User: The target is an RNase H type-1 domain-containing protein.

Target sequence: MKLTIQTDGGARGNPGPSGIGVVITDEKRTTIKEISEYIGKATNNQAEYIALIRGLEEAKKLGAFEVSIVMDSELIIKQLKGEYKVRDAKLAVLFVKAWNMLQSFSSYSVKHVLRAKNKRADELVNEAIDQKI

Starting binder: SMNNLDYLLDVFRDELREASDLEEMKEIAEEVTEIIKEMPEFFSSPEQKEKALEEIERVYIEEVEERLAQ

Modelled complex:
Amino acid sequence: MKLTIQTDGGARGNPGPSGIGVVITDEKRTTIKEISEYIGKATNNQAEYIALIRGLEEAKKLGAFEVSIVMDSELIIKQLKGEYKVRDAKLAVLFVKAWNMLQSFSSYSVKHVLRAKNKRADELVNEAIDQKI
Amino acid sequence: SMNNLDYLLDVFRDELREASDLEEMKEIAEEVTEIIKEMPEFFSSPEQKEKALEEIERVYIEEVEERLAQ
């Protein structure tokens, strides 16, 4: 089974109250899962990685063996491609976790998109934070 | 090559060496440790999680001792 995982994470302040948004779609572009979750205090980049990790966990629960990752964070996509080194030790913990999970799929792809192409994930982030504060 | 833990330890050591003082080094180590502890199944087993925590502490102590020797 192939799944597409669109994620977003964000903070109100950097660091600040943070949320994640995850949208999982199948090959027919049918949405099969959405996640909107408050994650407490984090930086924007930490929230982005936490959203990715949560999306990968859910894809595994759903039985995916191939995943396509879509994010609007160019930095994180480049780090996942090995084009940029992670320089923050806190992010390195999250990066190593995400990387290890990606290696467990039969195949994966990562793709950067503009924020306008990631609107539903962004909405889920804002919903999570707004309901909490 | 470098495994996942070695990558993390390399980044951690570099950040400790760039820290302004011992207080900042302690804050970095505490924050890294907290993130590892809060993540279920940080690596593929609880043993790997415990090893990661032990290695973070070992590197922290080594860098503090090196800083104090200067």

All structures and binding outcomes here are model predictions, not measurements.

With the starting binder as the template, is F12->W plus I35->V an upgrade?

Reply: No, it's a large predicted downgrade. In the binder's first helix, W12 touches target A89 just as phenylalanine does. In its second helix, the shorter V35 keeps target K90 and V93 but no longer reaches L94, and binder F43 also leaves target V96. Thinner hydrophobic packing may be responsible, though the two swaps can't be separated.

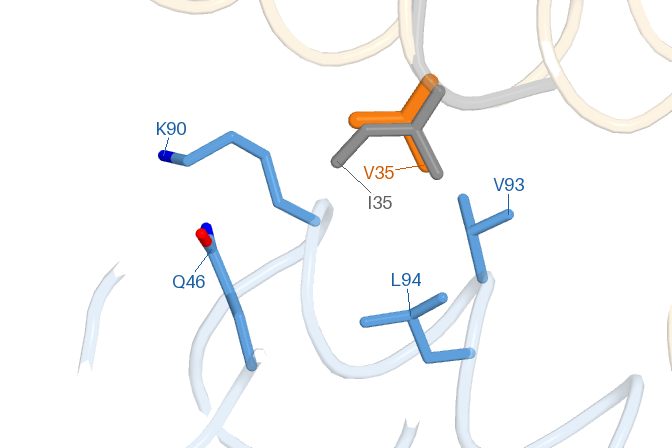
I35->V beside target Q46, K90, V93 and L94, with the old side chain gray, the new one orange and target residues blue. Here and below, any dashes link polar atoms that lie close in one sampled model; a bond that most other predictions lack is treated as absent in the text.

User: Does F43->L tighten or loosen the modelled complex?

Reply: It tightens it greatly, and this variant becomes the template. The binder's loop residue trades packing against target V96 for a backbone hydrogen bond to target N100, while neighbouring F42 gains contact with target K97. Removing the ring probably lets the loop settle better against the target helix.

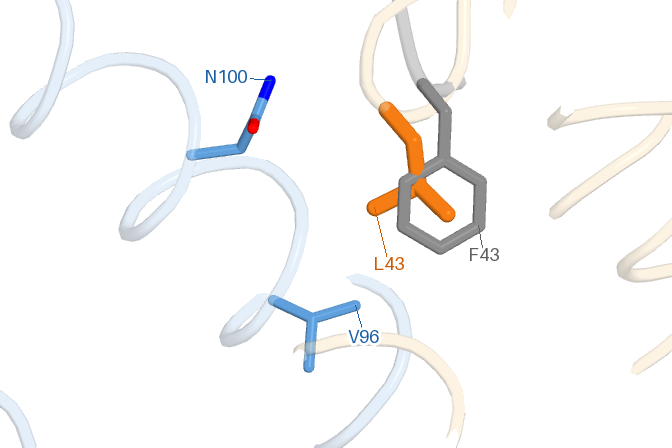
F43->L with target V96 and N100.

User: What is the expected effect of L8->F with I36->Y?

Reply: They are expected to diminish binding sharply. In the template, binder L8 rests against target A92 and V93, and binder I36 meets V93 from the other helix. The variant has no reliable placement, so its contacts are unknown. Two aromatic rings may be too bulky here.

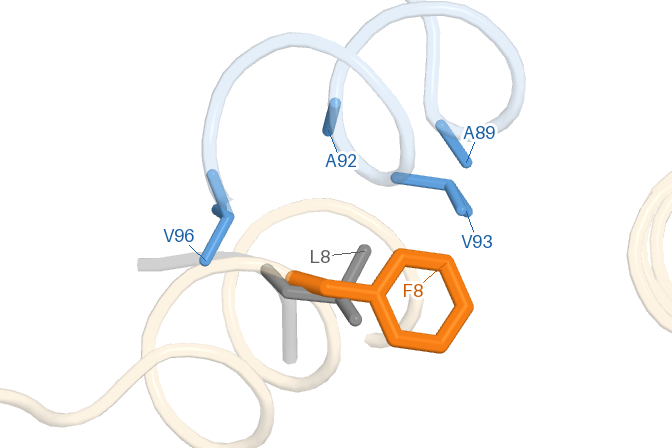
L8->F with target A89, A92, V93 and V96.

User: Would the binder bind better or worse after V32->M and F42->P?

Reply: Much worse, the prediction says. Binder V32 normally sits against target A89 and K90, while F42 in the binder's loop covers target V93, V96 and K97. The model can't place this variant with confidence. Methionine might crowd the interface, and proline both removes the aromatic surface and restricts the backbone.

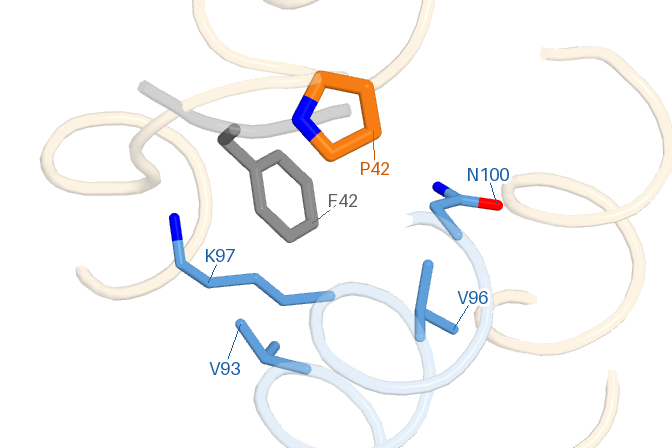
F42->P with target V93, V96, K97 and N100.

User: Weaker or stronger: the binder with E31->D and V32->L?

Reply: Far weaker, as modelled. In the binder's second helix, the shorter D31 still touches target K90 but loses the salt bridge, and L32 keeps only target A89. Binder M39, E41 and F42 all lose their hold on target K97, suggesting that the disturbance spreads into the loop.

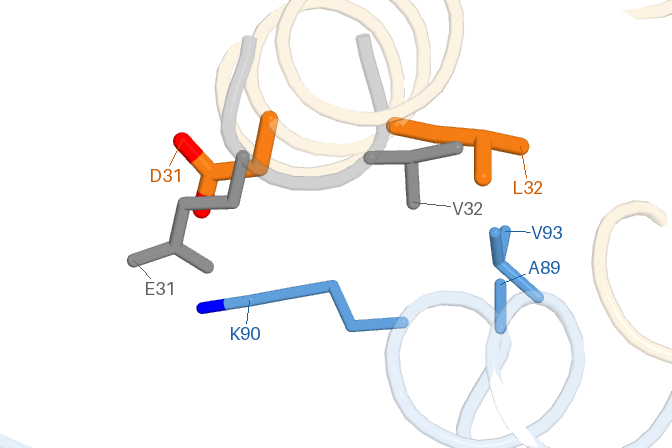
V32->L and E31->D with target A89, K90 and V93.

User: Does E31->F with L43->A leave binding intact?

Reply: Yes, predicted binding is essentially untouched, and the template stays. Binder F31 exchanges the salt bridge for packing across target K90, V93 and L94. Binder A43 keeps the backbone bond to target N100, so that bond doesn't require leucine. The binder's first helix gains salt bridges to target R87 but sheds packing on V86 and A89, so gains and losses may cancel.

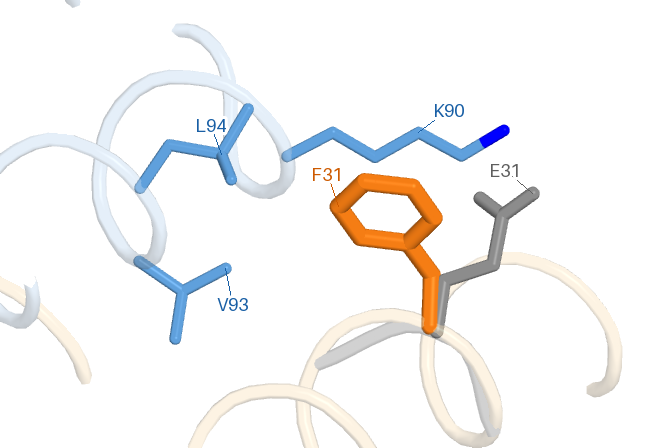
E31->F with target K90, V93 and L94, the old binder overlaid on the new pose.

User: Is N4->L plus V32->W an upgrade over the template?

Reply: No, it's a steep downgrade in the model. Binder L4 adds target V93 to that position's contact with V96, while binder W32 keeps target A89 but loses K90. The binder shifts: its M2 reaches target F95, V96 and W99, but its V11 leaves target V86, A89 and A92. The bulky tryptophan plausibly pushes it out of place.

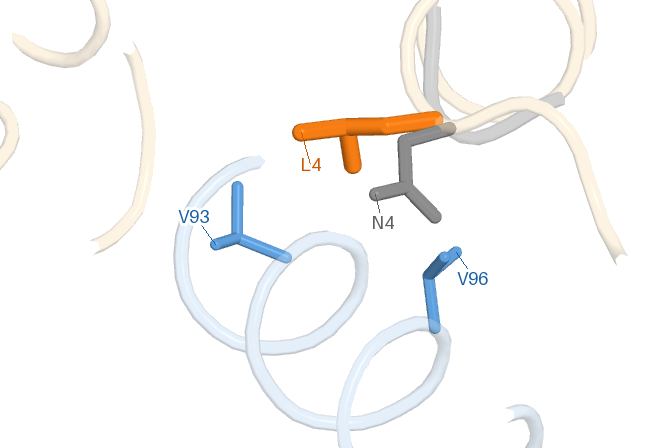
N4->L with target V93 and V96, the old binder overlaid on the new pose.

User: In the model, do D6->N and L43->Y tighten or loosen the complex?

Reply: They loosen the modelled complex considerably. Binder position 6 makes no lasting target contact either way. Binder Y43 loses the bond to target N100 without a steady replacement, and the backbone bond from binder E41 to target K97 goes too. Returning a ring to the loop seems the likelier cause.

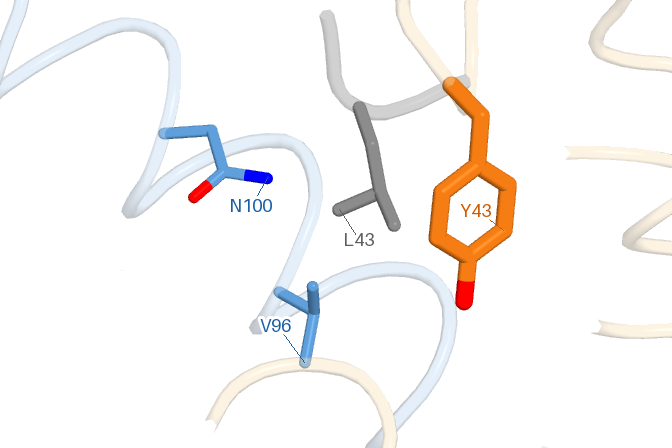
L43->Y with target V96 and N100.

User: What effect should F12->T have on binding?

Reply: It is expected to have essentially none, so the template stays. Binder F12 lies against target A89, whereas the small threonine only grazes it. The ring apparently contributes little there.

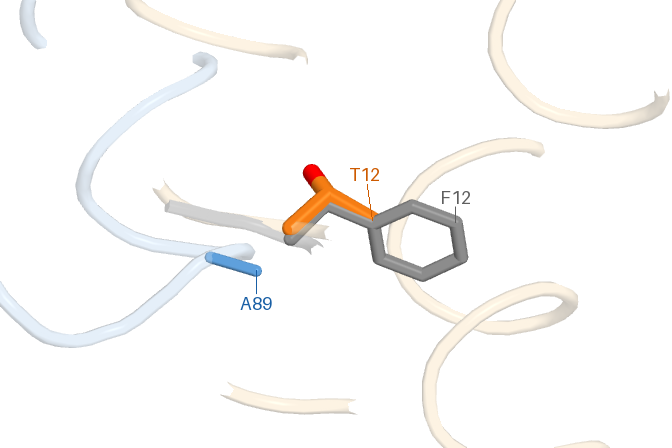
F12->T with target A89.

User: Would binding be better or worse after E31->S and E41->R?

Reply: Neither, it is predicted to be similar, and the swaps aren't kept. Binder S31 touches target K90 without the salt bridge. Binder R41 retains the bond to target K97 despite its reversed charge, as suits a backbone interaction. The bond from binder L43 to target N100 disappears, so neither it nor the salt bridge looks indispensable.

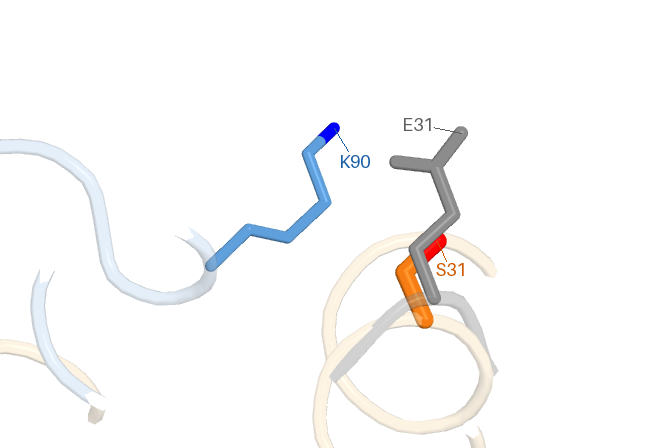
E31->S with target K90.

User: Weaker or stronger with M39->F and E41->F?

Reply: Much weaker, by prediction. In the binder's loop, M39 lies across target V93, L94 and K97; F39 keeps only L94 of these and reaches target I50. Binder F41 preserves the backbone bond to target K97, but binder V11 and L43 lose their links to target V86 and N100, respectively. Either ring, or the combination, could be at fault.

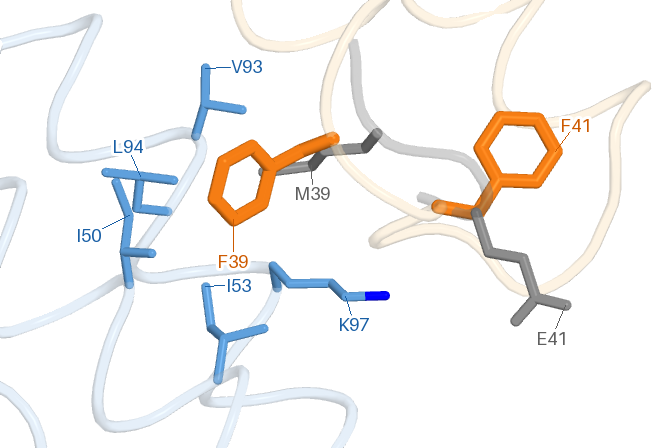
M39->F and E41->F with target I50, I53, V93, L94 and K97.

User: Do V32->Q and E41->W leave binding intact?

Reply: No, they severely impair predicted binding. No dependable pose emerges to show what becomes of the packing on target A89 and K90 or the backbone bond to target K97. Burying a longer, polar glutamine in valine's place could be costly, though tryptophan may contribute.

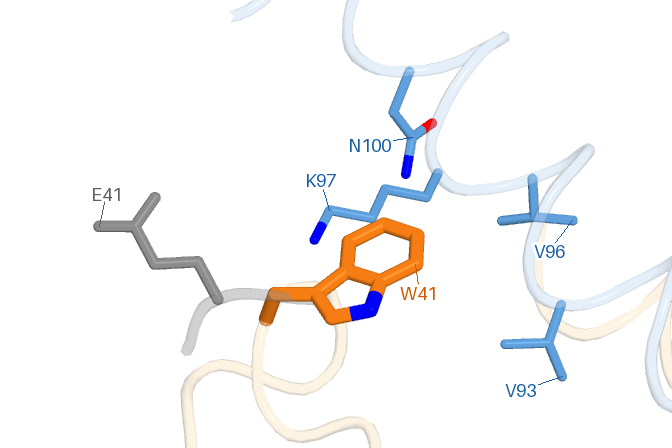
E41->W with target V93, V96, K97 and N100.

User: Is F42->V with L43->G an upgrade?

Reply: No, it's a major computed downgrade. Binder V42 gives up the ring's packing on target V93, V96 and K97, instead touching target E57 and bonding to K97 through its backbone. Binder G43 leaves target N100 and just brushes K97. Binder P40 and S44 now bond to that lysine in place of E41. Less hydrophobic bulk and more flexibility probably let the loop rearrange unfavorably.

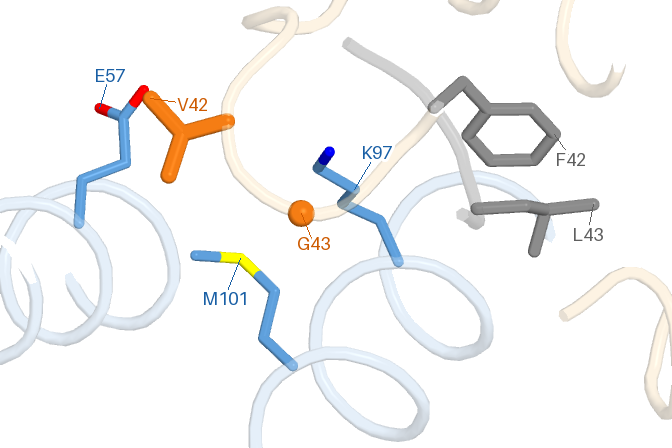
F42->V and L43->G with target E57, K97 and M101, the old binder overlaid on the new pose.

User: Do E15->H and I35->L tighten or loosen the complex?

Reply: They tighten the modelled complex, and this variant becomes the template. In the binder's first helix, E15 puts a negative charge near target D88. Histidine removes that repulsion, packs against target D88 and A89, and keeps the hydrogen bond to A89's backbone. Binder L35 reaches target L94 as well as K90 and V93. Elsewhere, binder E18 pairs with target R87 and binder S44 bonds to target N100, while binder E31 releases target K90. Either swap could supply the gain.

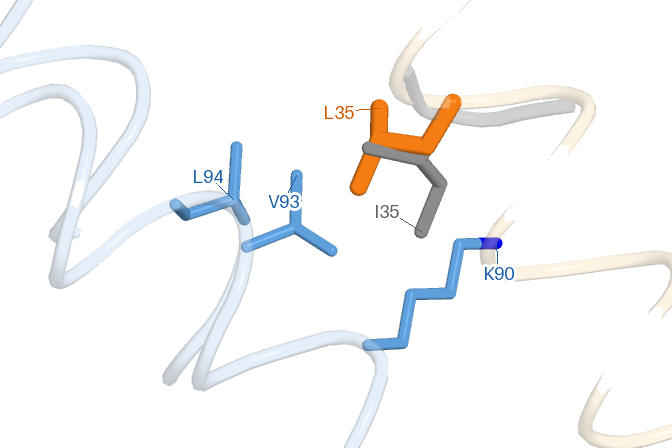
I35->L with target K90, V93 and L94.

User: What is the expected effect of I36->Q with L43->W?

Reply: Binding is expected to fall steeply. Binder I36 sits against target V93, which the polar glutamine hardly reaches, and binder W43 loses target N100 without finding a stable partner. Binder V32 and F42 also come off target V93, and binder E41 loses its bond to target K97. Both added polarity and a crowded loop are plausible causes.

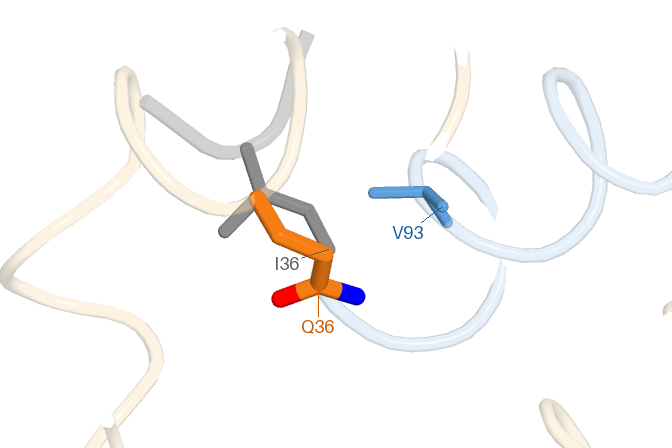
I36->Q with target V93.

User: Does D10->E leave binding intact?

Reply: Yes, it is practically unchanged in the model, so the template stays. Either acid at this position in the binder's first helix forms a salt bridge with target K85, whose flexible side chain can presumably accommodate both lengths. Binder E18 loses its bridge to target R87 at no evident cost.

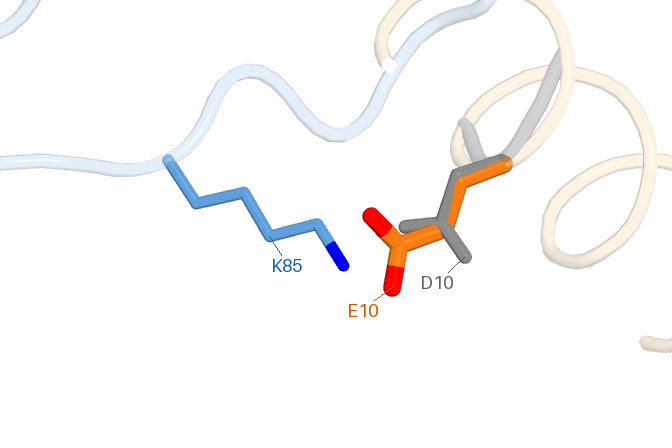
D10->E with target K85.

User: Is L43->I an upgrade?

Reply: No, it's a large predicted downgrade. Binder I43 lies against target K97 and M101 instead of bonding to N100. Despite some new contacts nearby, binder E41 loses its bond to target K97, and binder L35 and F42 leave target L94 and V93, respectively. Isoleucine matches leucine in size but branches closer to the backbone, which likely disfavors the loop's shape.

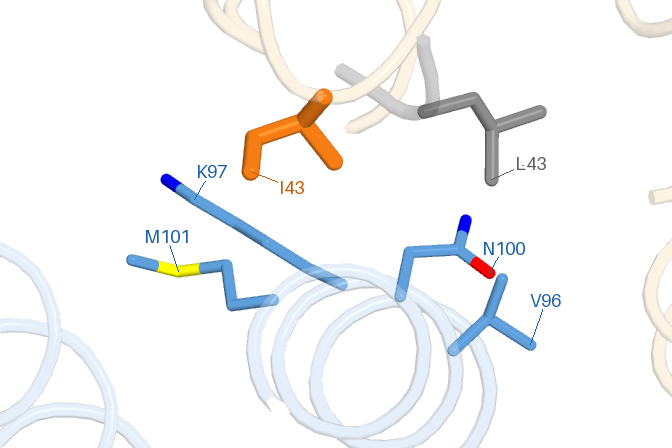
L43->I with target V96, K97, N100 and M101.

User: Would the binder do better or worse with F12->L and D14->A?

Reply: Far worse, going by the prediction. Binder L12 still meets target A89, but binder A14 can't make aspartate's salt bridge to target K85. The bond from binder L43 to target N100 also goes. Since position 12 tolerates threonine in an earlier template, the lost charge is the stronger suspect, though it isn't tested alone.

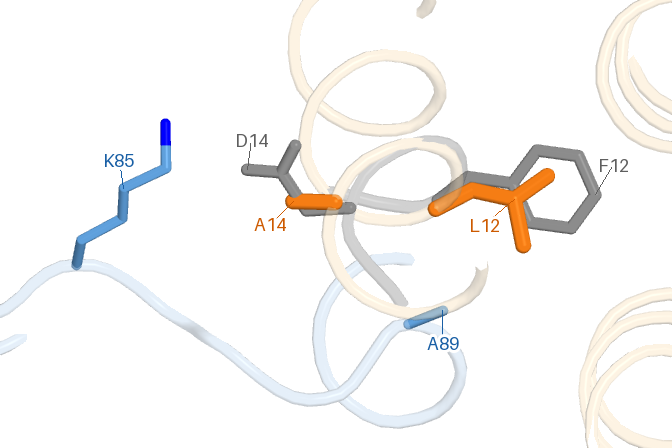
F12->L and D14->A with target K85 and A89.

User: Weaker or stronger: the binder with N4->P and M39->F?

Reply: Stronger, as predicted, making this the new template. Binder P4 keeps target V96 and adds W99, near the start of the first helix, where proline is often tolerated. Binder M2 gains target F95 and W99. Binder F39 trades target V93 for I53 and L94 while keeping K97. Broader hydrophobic coverage may explain the gain, but M39->F also appears in the poor variant with E41->F, so its own contribution is uncertain.

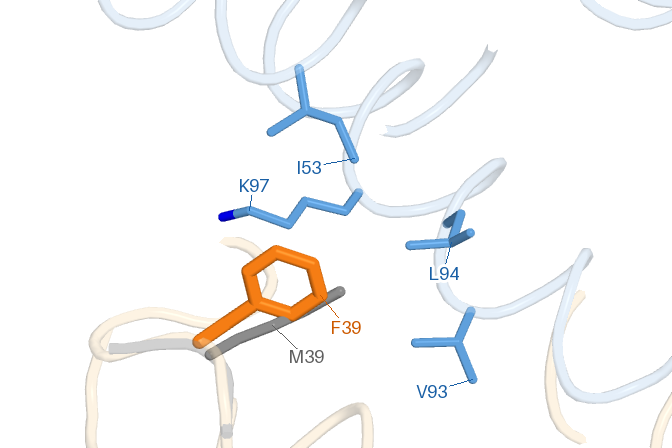
M39->F with target I53, V93, L94 and K97.

User: Which design is best overall?

Reply: The one carrying N4->P, E15->H, I35->L, M39->F and F43->L. It is predicted to bind far better than the starting binder, with a confidently modelled interface.

Final sequence: SMNPLDYLLDVFRDHLREASDLEEMKEIAEEVTELIKEFPEFLSSPEQKEKALEEIERVYIEEVEERLAQ

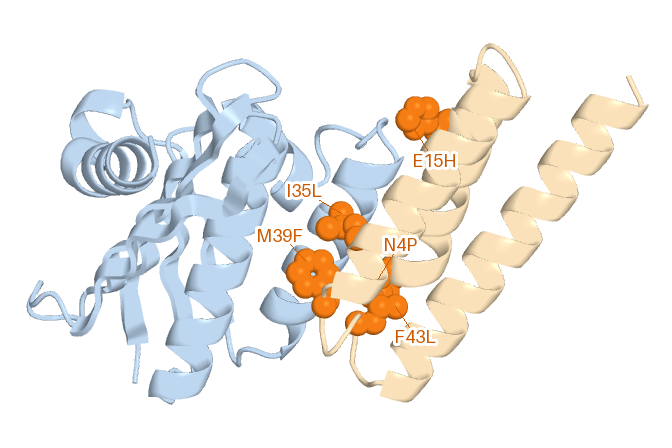
The final complex, with the target pale blue, the binder pale orange and side chains that differ from the start as orange spheres.

User: What does this target want from a binder?

Reply: The predictions favor hydrophobic coverage of the target helix from A89 to N100, centred on V93 and V96. Binder L8, V11, V32, L35 and I36 supply aliphatic side chains, flanked by aromatic Y7, F39 and F42, with M2 and P4 against target W99. Every variant that enlarges binder V32, or replaces L8, I36 or F42, fares much worse, although each carries a second swap.

Near the target's K85 to D88 loop, the predictions favor acids at binder positions 10 and 14, and possibly histidine over an acid at 15. Binder position 31 is more forgiving, and 12 accepts threonine.

In the binder's loop, they favor a backbone that can hydrogen-bond to target K97 and N100. Leucine at binder position 43 has the clearest support, and alanine is tolerated in one pairing. Avoid isoleucine and aromatic rings there, and probably glycine too.